# Substitutions in a nanobody against a fungal thioredoxin

The target is thioredoxin from Agaricomycetes incertae sedis.

Target sequence: MDATPKVFEDIVLKGGRKPVIVDFYADWCQPCRMLSPTLEQYTEDKSITDGKEFDLVTVDIDKQQELAAQYQVKSLPTVIAFKNGKQIDSFVGAIAPGLVRKFLMSL

Starting nanobody, numbered sequentially along the chain: QVQLQESGGGLVQAGGSLRLSCAASGTTDPIYAMGWYRQAPGKEREFVAAITRDGSTTYADSVKGRFTISRDNAKNTVYLQMNSLKPEDTAVYYCAVFPDNERRGLLHLYWGQGTQVTVSS

A model of the two together, with the target as the first chain:
């Protein structure tokens, strides 16, 4: 689900206790292309995460410059987790799938 | 830290051309991607064009066919050839570079100070 400011407000900022994973990326960013499929799979398939559920929002920094600036995105990929409308954790870089799972399970 | 030196902006009449340059220094990391963004008065910054180390390019729809991005990998320099300029192209143009941090699988994002392009009718 690719974000507009409206989608970001409605899904991320007005979200509840289910974590929302926000993936800041660009189409030309190869590390982003390596990470994004893992994020998509692990947020869609709750059997991978022991039944925990997540929403995934993707933000193309080339289309959403203001959002990228607002969250001070200085590296790609940058992944920020939100719960109850608040940022609770983040990581940068195309980390290994095992570390992605560990990140998701800690939320 | 990465230092960016932009040049080539200025005043030009509609229909004219300008060529922007941006040289990057201060990093030993390969620069994976370089690009241009712009911000007109009272508007949000928008993407213009990007080019990767292997030469792949991406353009905003508003500039396709008029602007050409290129790079010189030996000089870590990116260029933006802007042809058929319109008054709506008036903006501060920012260079952006994305050095590749191989150890962390990420691209850092660095911005230039901007160069003014003014297109008069």
């Amino acid at each position: 689900m690719d974000a507009t400011p409206k989608v970001f407000e409605d899904i991320v900022l007005k979200g509840g206790r289910k974590p929302v994973i926000v993936d800041f990326y660009a189409d030309w960013c190869q590390p982003c292309r390596m990470l994004s499929p893992t994020l998509e799979q692990y947020t869609e398939d709750k059997s991978i995460t022991d039944g925990k559920e997540f929403d995934l929002v993707t933000v193309d920094i080339d289309k959403q410059q203001e959002l990228a600036a607002q969250y001070q995105v200085k590296s790609l990929p940058t992944v920020i987790a939100f719960k109850n409308g608040k940022q609770i954790d983040s990581f940068v870089g195309a980390i290994a799938p095992g570390l992605v799972r560990k990140f998701l399970m800690s939320l | 830290q990465v230092q960016l030196q932009e040049s080539g902006g200025g005043l030009v009449q509609a229909g004219g051309s300008l060529r922007l340059s941006c040289a990057a220094s201060g990093t030993t990391d390969p620069i994976y991607a370089m690009g241009w963004y712009r911000q007109a008065p009272g508007k949000e910054r928008e993407f213009v064009a990007a080019i990767t180390r292997d030469g792949s390019t991406t353009y905003a729809d508003s500039v396709k066919g008029r602007f050409t991005i290129s790079r010189d990998n030996a000089k870590n320099t990116v260029y933006l050839q802007m042809n058929s300029l319109k008054p709506e192209d008036t903006a501060v143009y920012y260079c952006a570079v994305f050095p590749d941090n191989e150890r962390r699988g990420l691209l850092h994002l660095y911005w230039g100070q901007g160069t003014q392009v003014t297109v008069s009718s």

Nothing here is measured in a lab: every structure and every outcome is a computed prediction.

## CDR1 and CDR3 at target Trp28

Trial 1 changes the binder's Ala33 to Tyr in CDR1 and Thr58 to Ser in CDR2. In the prediction, this variant looks like a far worse binder than the incumbent, which for now is the starting design. Ala33 rests against target Trp28, whereas Thr58 makes no lasting contact, and the variant cannot be placed reliably on the target. A bulky ring replacing a methyl group is the likelier cause, though this trial cannot separate the two substitutions.

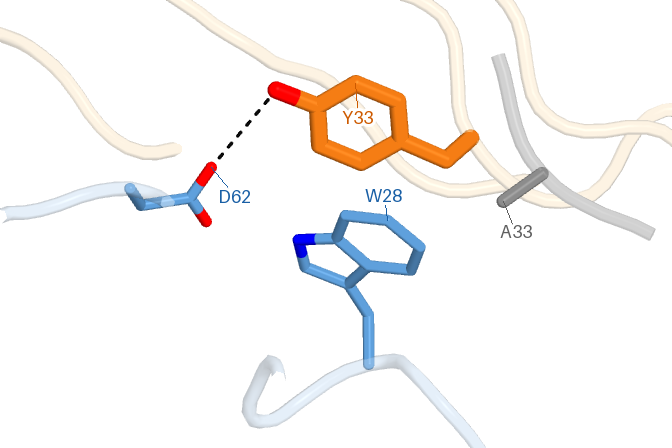
Ala33 to Tyr with target Trp28 and Asp62, showing the old side chain in gray, the new one in orange and target residues in blue. Each close-up shows one of several predicted models, with close polar atoms joined by dashes; the description keeps to bonds found in a majority of the models.

Trial 2 changes Leu107 to Ser in CDR3, which shifts predicted binding sharply for the worse. The leucine lies against target Trp28, Cys29 and Pro31, while its backbone hydrogen-bonds to that of target Leu76. With serine, no dependable binding mode emerges. A short, polar side chain probably cannot cover this largely nonpolar patch.

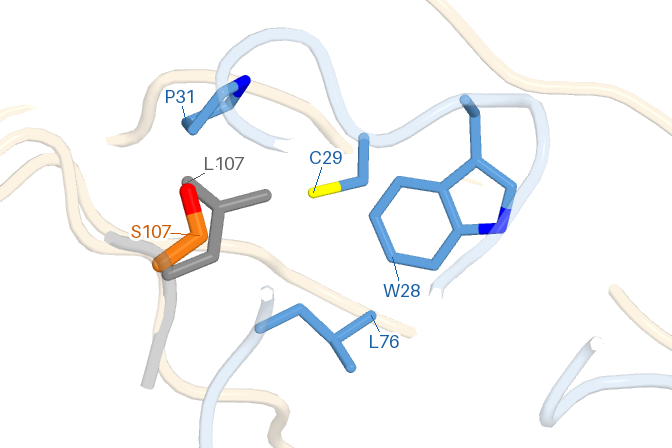
Leu107 to Ser, with target Trp28, Cys29, Pro31 and Leu76.

In trial 3, Tyr32 to Phe in CDR1 seems to diminish predicted affinity. Tyr32 touches target Trp28 and Gln30 and forms a hydrogen bond with the Trp28 backbone. Phenylalanine keeps the ring but lacks the hydroxyl, and the variant's position on the target becomes uncertain. This suggests that the hydrogen bond helps to seat CDR1.

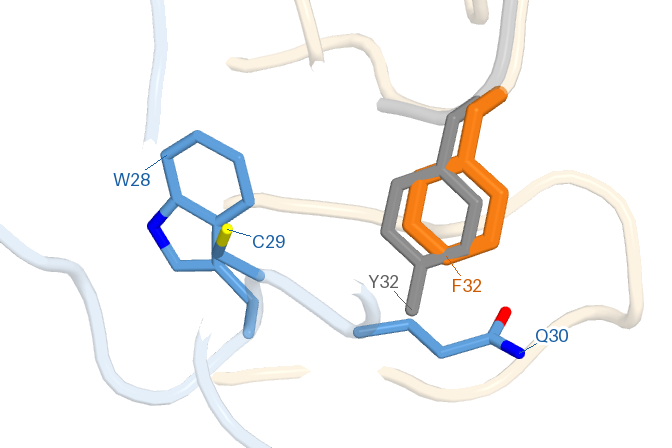
Tyr32 to Phe, with target Trp28, Cys29 and Gln30.

Trial 4 combines Phe98 to Pro with Leu107 to His, both in CDR3. The variant may well bind much less tightly than the incumbent, according to the prediction. Both original side chains press on target Trp28, and without them no convincing complex forms. Proline removes an aromatic ring and restricts the backbone, while histidine brings polarity to a nonpolar contact, so either could be responsible.

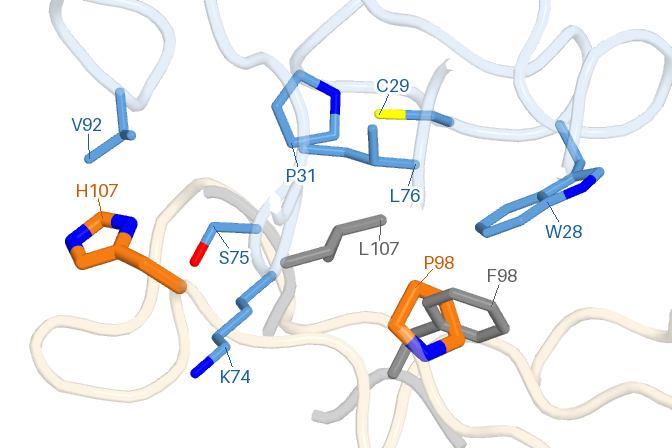
Leu107 to His and Phe98 to Pro, laid onto the earlier design's pose, with target Trp28, Cys29, Pro31 and Lys74 to Leu76.

With Leu107 to Gln in trial 5, computed binding comes out far weaker than for the incumbent. The leucine's contacts with target Trp28, Cys29 and Pro31 give way to an unresolved binding mode. Glutamine is much closer to leucine in size than serine is, so bulk alone seems insufficient. Burying an amide costs it hydrogen bonds with water, which this patch may be unable to replace.

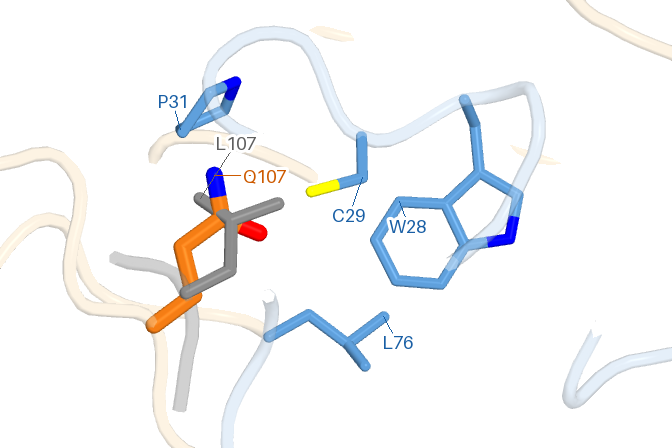
Leu107 to Gln, with target Trp28, Cys29, Pro31 and Leu76.

## CDR2 and the adjoining CDR1

Trial 6 changes Arg53 to Trp in CDR2, and predicted binding is better than that of the incumbent. Neither side chain touches the target consistently, so the contacts do not explain the gain. Trading a flexible, charged residue for a large aromatic one might influence the shape of the loop, but that is conjecture. The Trp53 design becomes the incumbent.

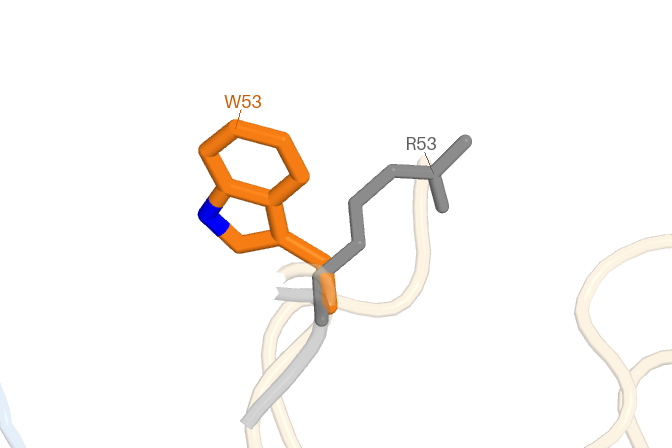
Arg53 to Trp, with no target residue close enough to be drawn.

Trial 7 changes Ala33 to Leu, and the modelled variant looks like a much poorer binder than the incumbent. Alanine sits directly against target Trp28, but leucine yields no trustworthy placement. Leucine is nonpolar and would ordinarily suit a tryptophan neighbor, so the likely problem is lack of room.

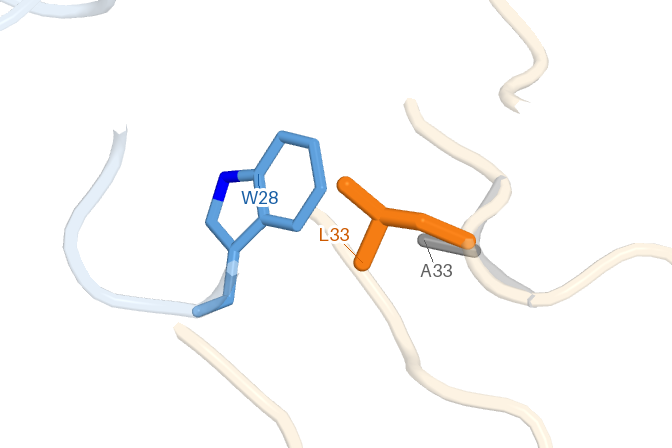
Ala33 to Leu, laid onto the earlier design's pose, with target Trp28.

In trial 8, Thr52 to Ser in CDR2 moves predicted binding strongly in the unfavorable direction. Thr52 only grazes target Trp28, yet removing its methyl group leaves the complex poorly defined. So light a contact hardly explains so large an effect. The branched threonine may help to hold CDR2 in shape.

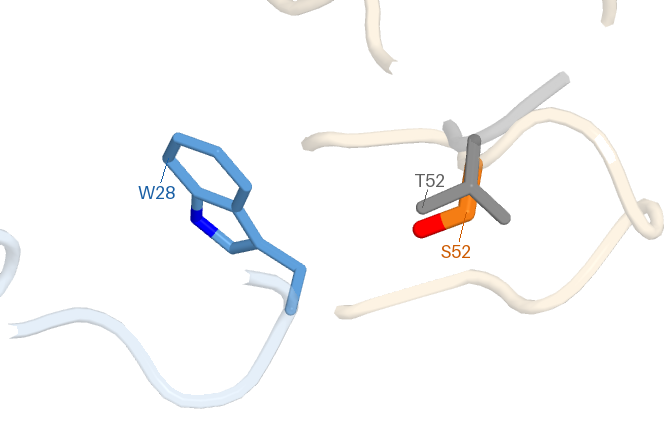
Thr52 to Ser, with target Trp28.

## CDR3 along target Lys74 to Leu76

Trial 9 changes Leu109 to Phe in CDR3, which appears to lower predicted affinity. Leu109 forms a backbone-to-backbone hydrogen bond with target Lys74. Phenylalanine keeps that bond and lies against target Ile61, Lys74, Ser75 and Leu76, while the binder's His108 loses its hydrogen bond to target Ser75. The rigid ring may fit only by nudging the loop aside: touching more of the target is not automatically a gain.

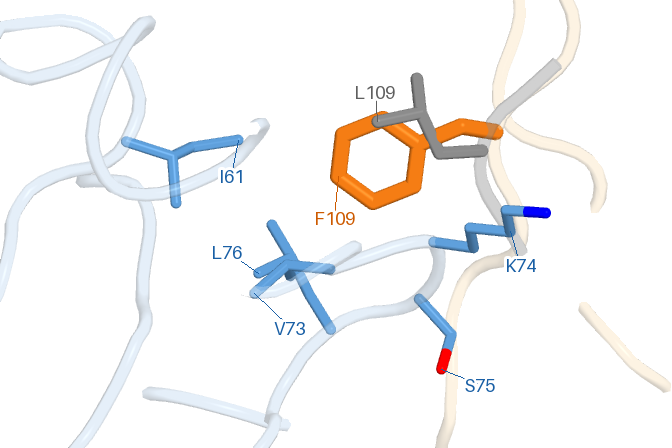
Leu109 to Phe, with target Ile61, Val73, Lys74, Ser75 and Leu76.

Trial 10 changes Leu107 to Asn. Taken alone, this variant is expected to bind far less tightly than the incumbent. Where leucine covers target Trp28, Cys29 and Pro31, asparagine leaves the binder without a settled position. The two side chains branch at the same point and have similar outlines, which points to polarity as the difficulty.

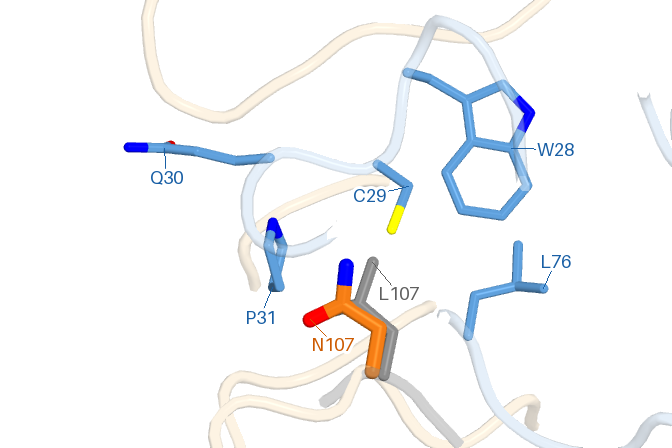
Leu107 to Asn, with target Trp28, Cys29, Gln30, Pro31 and Leu76.

Trial 11 pairs Ala50 to Gly in CDR2 with Leu107 to Asn, and computed binding comes out much weaker than for the incumbent. Both original residues contact target Trp28, and the variant has no reliable binding mode. Asn107 has a large effect by itself, so this shows only that glycine at position 50 does not rescue it.

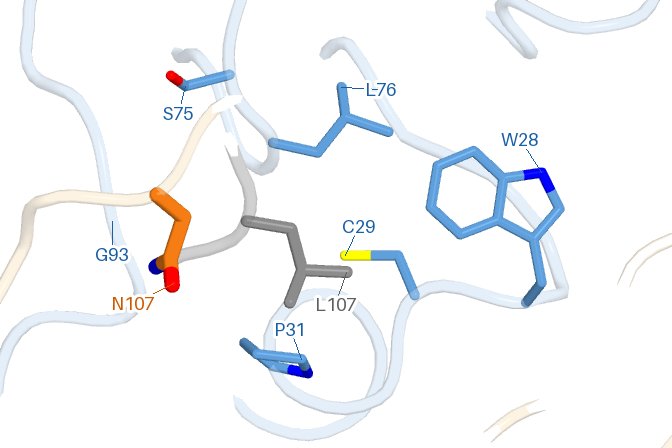
Leu107 to Asn in the double variant, with target Trp28, Cys29, Pro31, Ser75, Leu76 and Gly93.

## The side chains surrounding target Trp28

After Ala33 to Val in trial 12, predicted binding is far worse than that of the incumbent. Valine adds just two methyl groups to the alanine that meets target Trp28, yet the complex can no longer be modelled with confidence. Together with the leucine result, this suggests a very tight space.

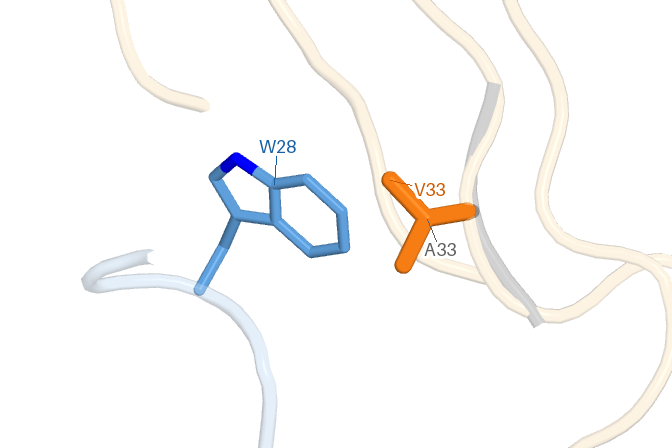
Ala33 to Val, laid onto the earlier design's pose, with target Trp28.

Trial 13 changes Phe98 to Ile, giving what looks in the prediction like a far worse binder than the incumbent. Phe98 lies against target Trp28, whereas the isoleucine variant finds no clear seat on the target. Both residues are hydrophobic, so the flat shape and reach of the aromatic ring probably matter.

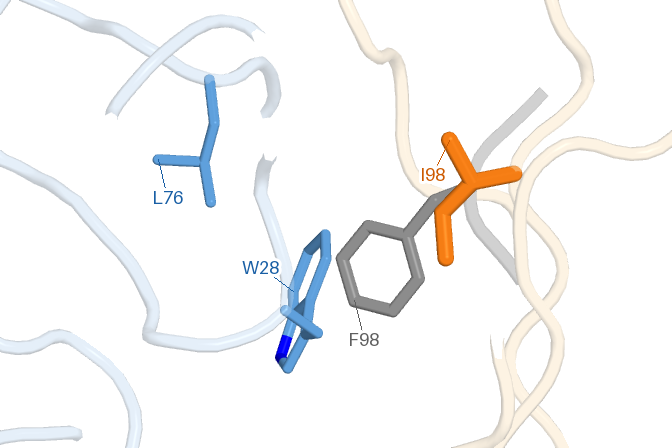
Phe98 to Ile, with target Trp28 and Leu76.

Trial 14 introduces Ala33 to Arg and Leu109 to Arg, which together shift predicted binding heavily for the worse. Ala33's contact with target Trp28 and Leu109's backbone bond to target Lys74 give way to an uncertain arrangement. Arginine is probably too large for position 33, and at 109 it would bring a positive charge near a lysine. Their separate effects are unknown.

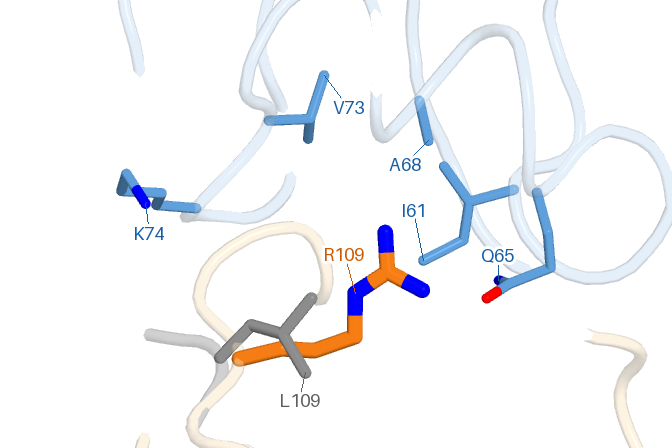
Leu109 to Arg, laid onto the earlier design's pose, with target Ile61, Gln65, Ala68, Val73 and Lys74.

In trial 15, Ala50 to Asn seems to enhance predicted affinity greatly. Like alanine, asparagine contacts target Trp28. Elsewhere, the binder's Phe98 gains a contact with target Leu76, and His108 loses its hydrogen bond to target Ser75. The larger side chain may fill spare room beside the tryptophan, since no new hydrogen bond accounts for the gain. The His108 bond appears dispensable, so its loss alone is unlikely to explain the Phe109 result. Asn50 joins Trp53 in the new incumbent.

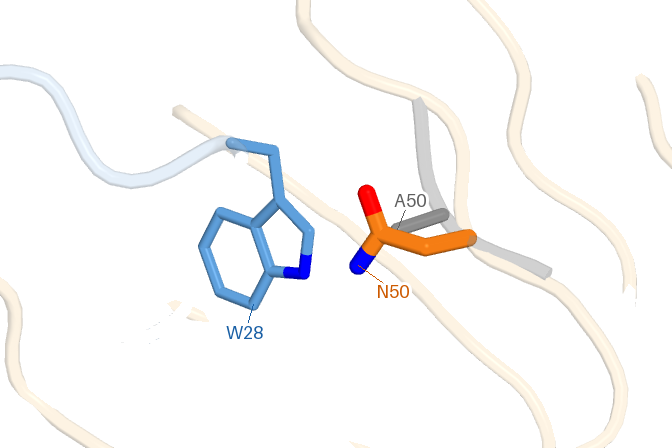
Ala50 to Asn, with target Trp28.

## CDR3 and CDR1 across the target's loops

Trial 16 changes Leu106 to Ile in CDR3, and the prediction is that this variant may well bind less tightly than the incumbent. Leucine touches target Val92 and Gly93, but isoleucine reaches only Gly93. The binder's His108 regains its bond to target Ser75, while Phe98 loses touch with target Leu76. Moving the branch closer to the backbone probably costs the side chain its fit against Val92.

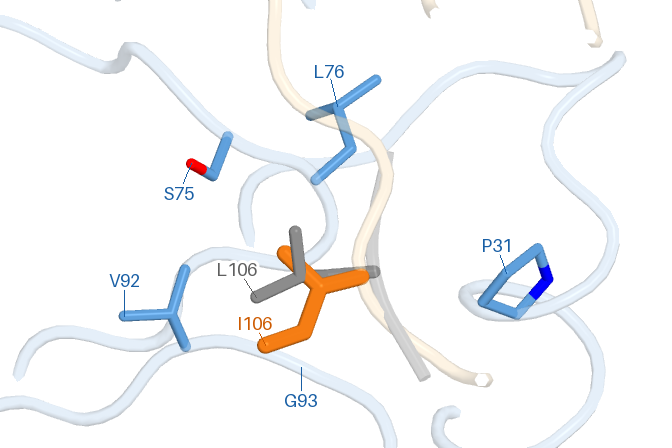
Leu106 to Ile, with target Pro31, Ser75, Leu76, Val92 and Gly93.

Trial 17 combines Asn101 to Asp with Leu109 to Met, both in CDR3, and computed binding comes out stronger than for the incumbent. Position 101 has no lasting target contact before or after. At 109, leucine touches only target Lys74, while methionine extends across Val73, Lys74, Ser75 and Leu76 and keeps the backbone bond to Lys74. The binder's Phe98 loses its contact with target Leu76. Flexible methionine may follow this surface more easily than phenylalanine can, but neither substitution is tested alone, so the credit belongs to the pair. Both pass into the new incumbent.

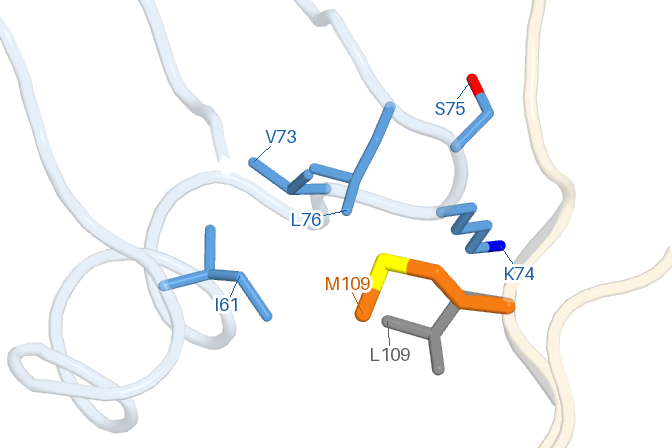
Leu109 to Met, with target Ile61, Val73, Lys74, Ser75 and Leu76.

After Tyr32 to Asp in trial 18, modelled binding is worse than that of the incumbent. Tyrosine hydrogen-bonds to the backbone of target Trp28 and rests on Trp28 and Gln30, whereas the short, charged aspartate merely brushes Trp28. Read with the phenylalanine result, this suggests that the position needs a hydroxyl and a ring to hold it within reach.

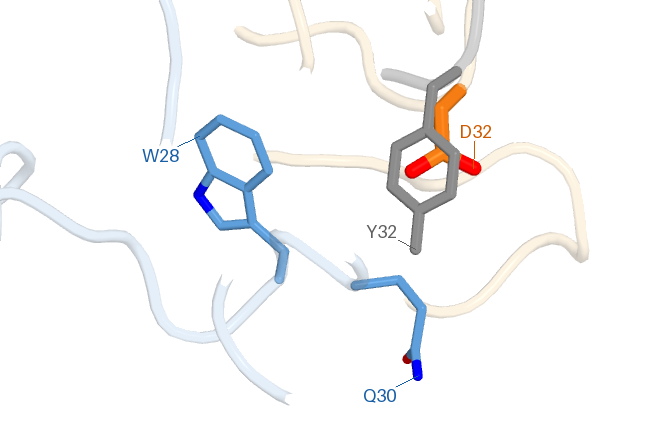
Tyr32 to Asp, with target Trp28 and Gln30.

Trial 19 changes Phe98 to Leu, and the variant looks like a much worse binder than the incumbent in the prediction. Leucine still touches target Trp28, but the binder's Leu107 no longer does, and His108 recovers its bond to target Ser75. As with isoleucine, a nonpolar chain does not stand in for the ring, which may help to organize the cluster around the tryptophan.

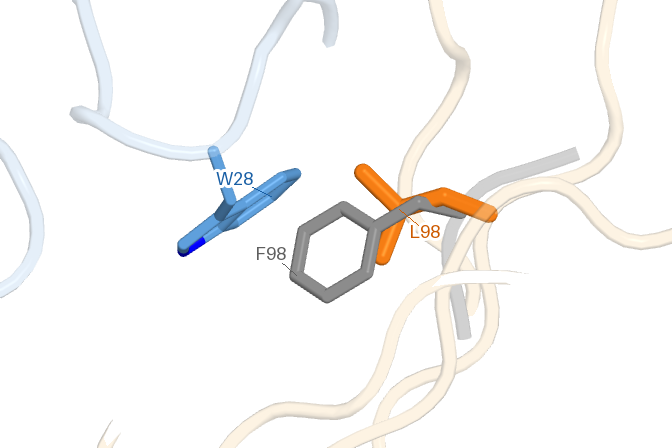
Phe98 to Leu, with target Trp28.

## The whole interface

The best design overall is the incumbent from trial 17, carrying Ala50 to Asn, Arg53 to Trp, Asn101 to Asp and Leu109 to Met. It is predicted to bind far better than the starting nanobody, with a confidently modelled interface.

Final sequence: QVQLQESGGGLVQAGGSLRLSCAASGTTDPIYAMGWYRQAPGKEREFVANITWDGSTTYADSVKGRFTISRDNAKNTVYLQMNSLKPEDTAVYYCAVFPDDERRGLLHMYWGQGTQVTVSS

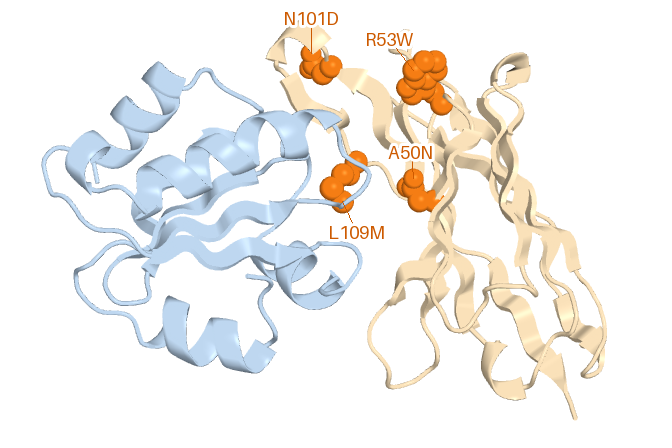
The final complex, with the target in pale blue, the binder in pale orange and the side chains that differ from the start as orange spheres.

Above all, the predictions favor a close fit around target Trp28. On the binder, that means tyrosine at 32 for its ring and hydrogen bond, a small alanine at 33, asparagine over alanine at 50, aromatic phenylalanine at 98, and nonpolar leucine at 107, which also covers target Cys29 and Pro31.

They also favor a CDR3 that follows the target's loops, with backbone hydrogen bonds from binder Gly105, Leu107 and Met109 to target Ala94, Leu76 and Lys74, respectively. Leucine suits position 106, beside target Val92 and Gly93, and methionine suits 109, at least alongside Asp101. Thr52 and Trp53 are preferred for reasons the contacts leave unclear. The binder's framework residues Tyr37, Glu44, Arg45 and Phe47 meet the target's Asp62, Gln65 and Glu66 region, but no trial tests them.

The predictions argue against enlarging the binder's position 33, making 107 polar, or giving up the ring at 98 or the hydroxyl at 32. They also disfavor phenylalanine at 109, and even such conservative substitutions as Thr52 to Ser and Leu106 to Ile.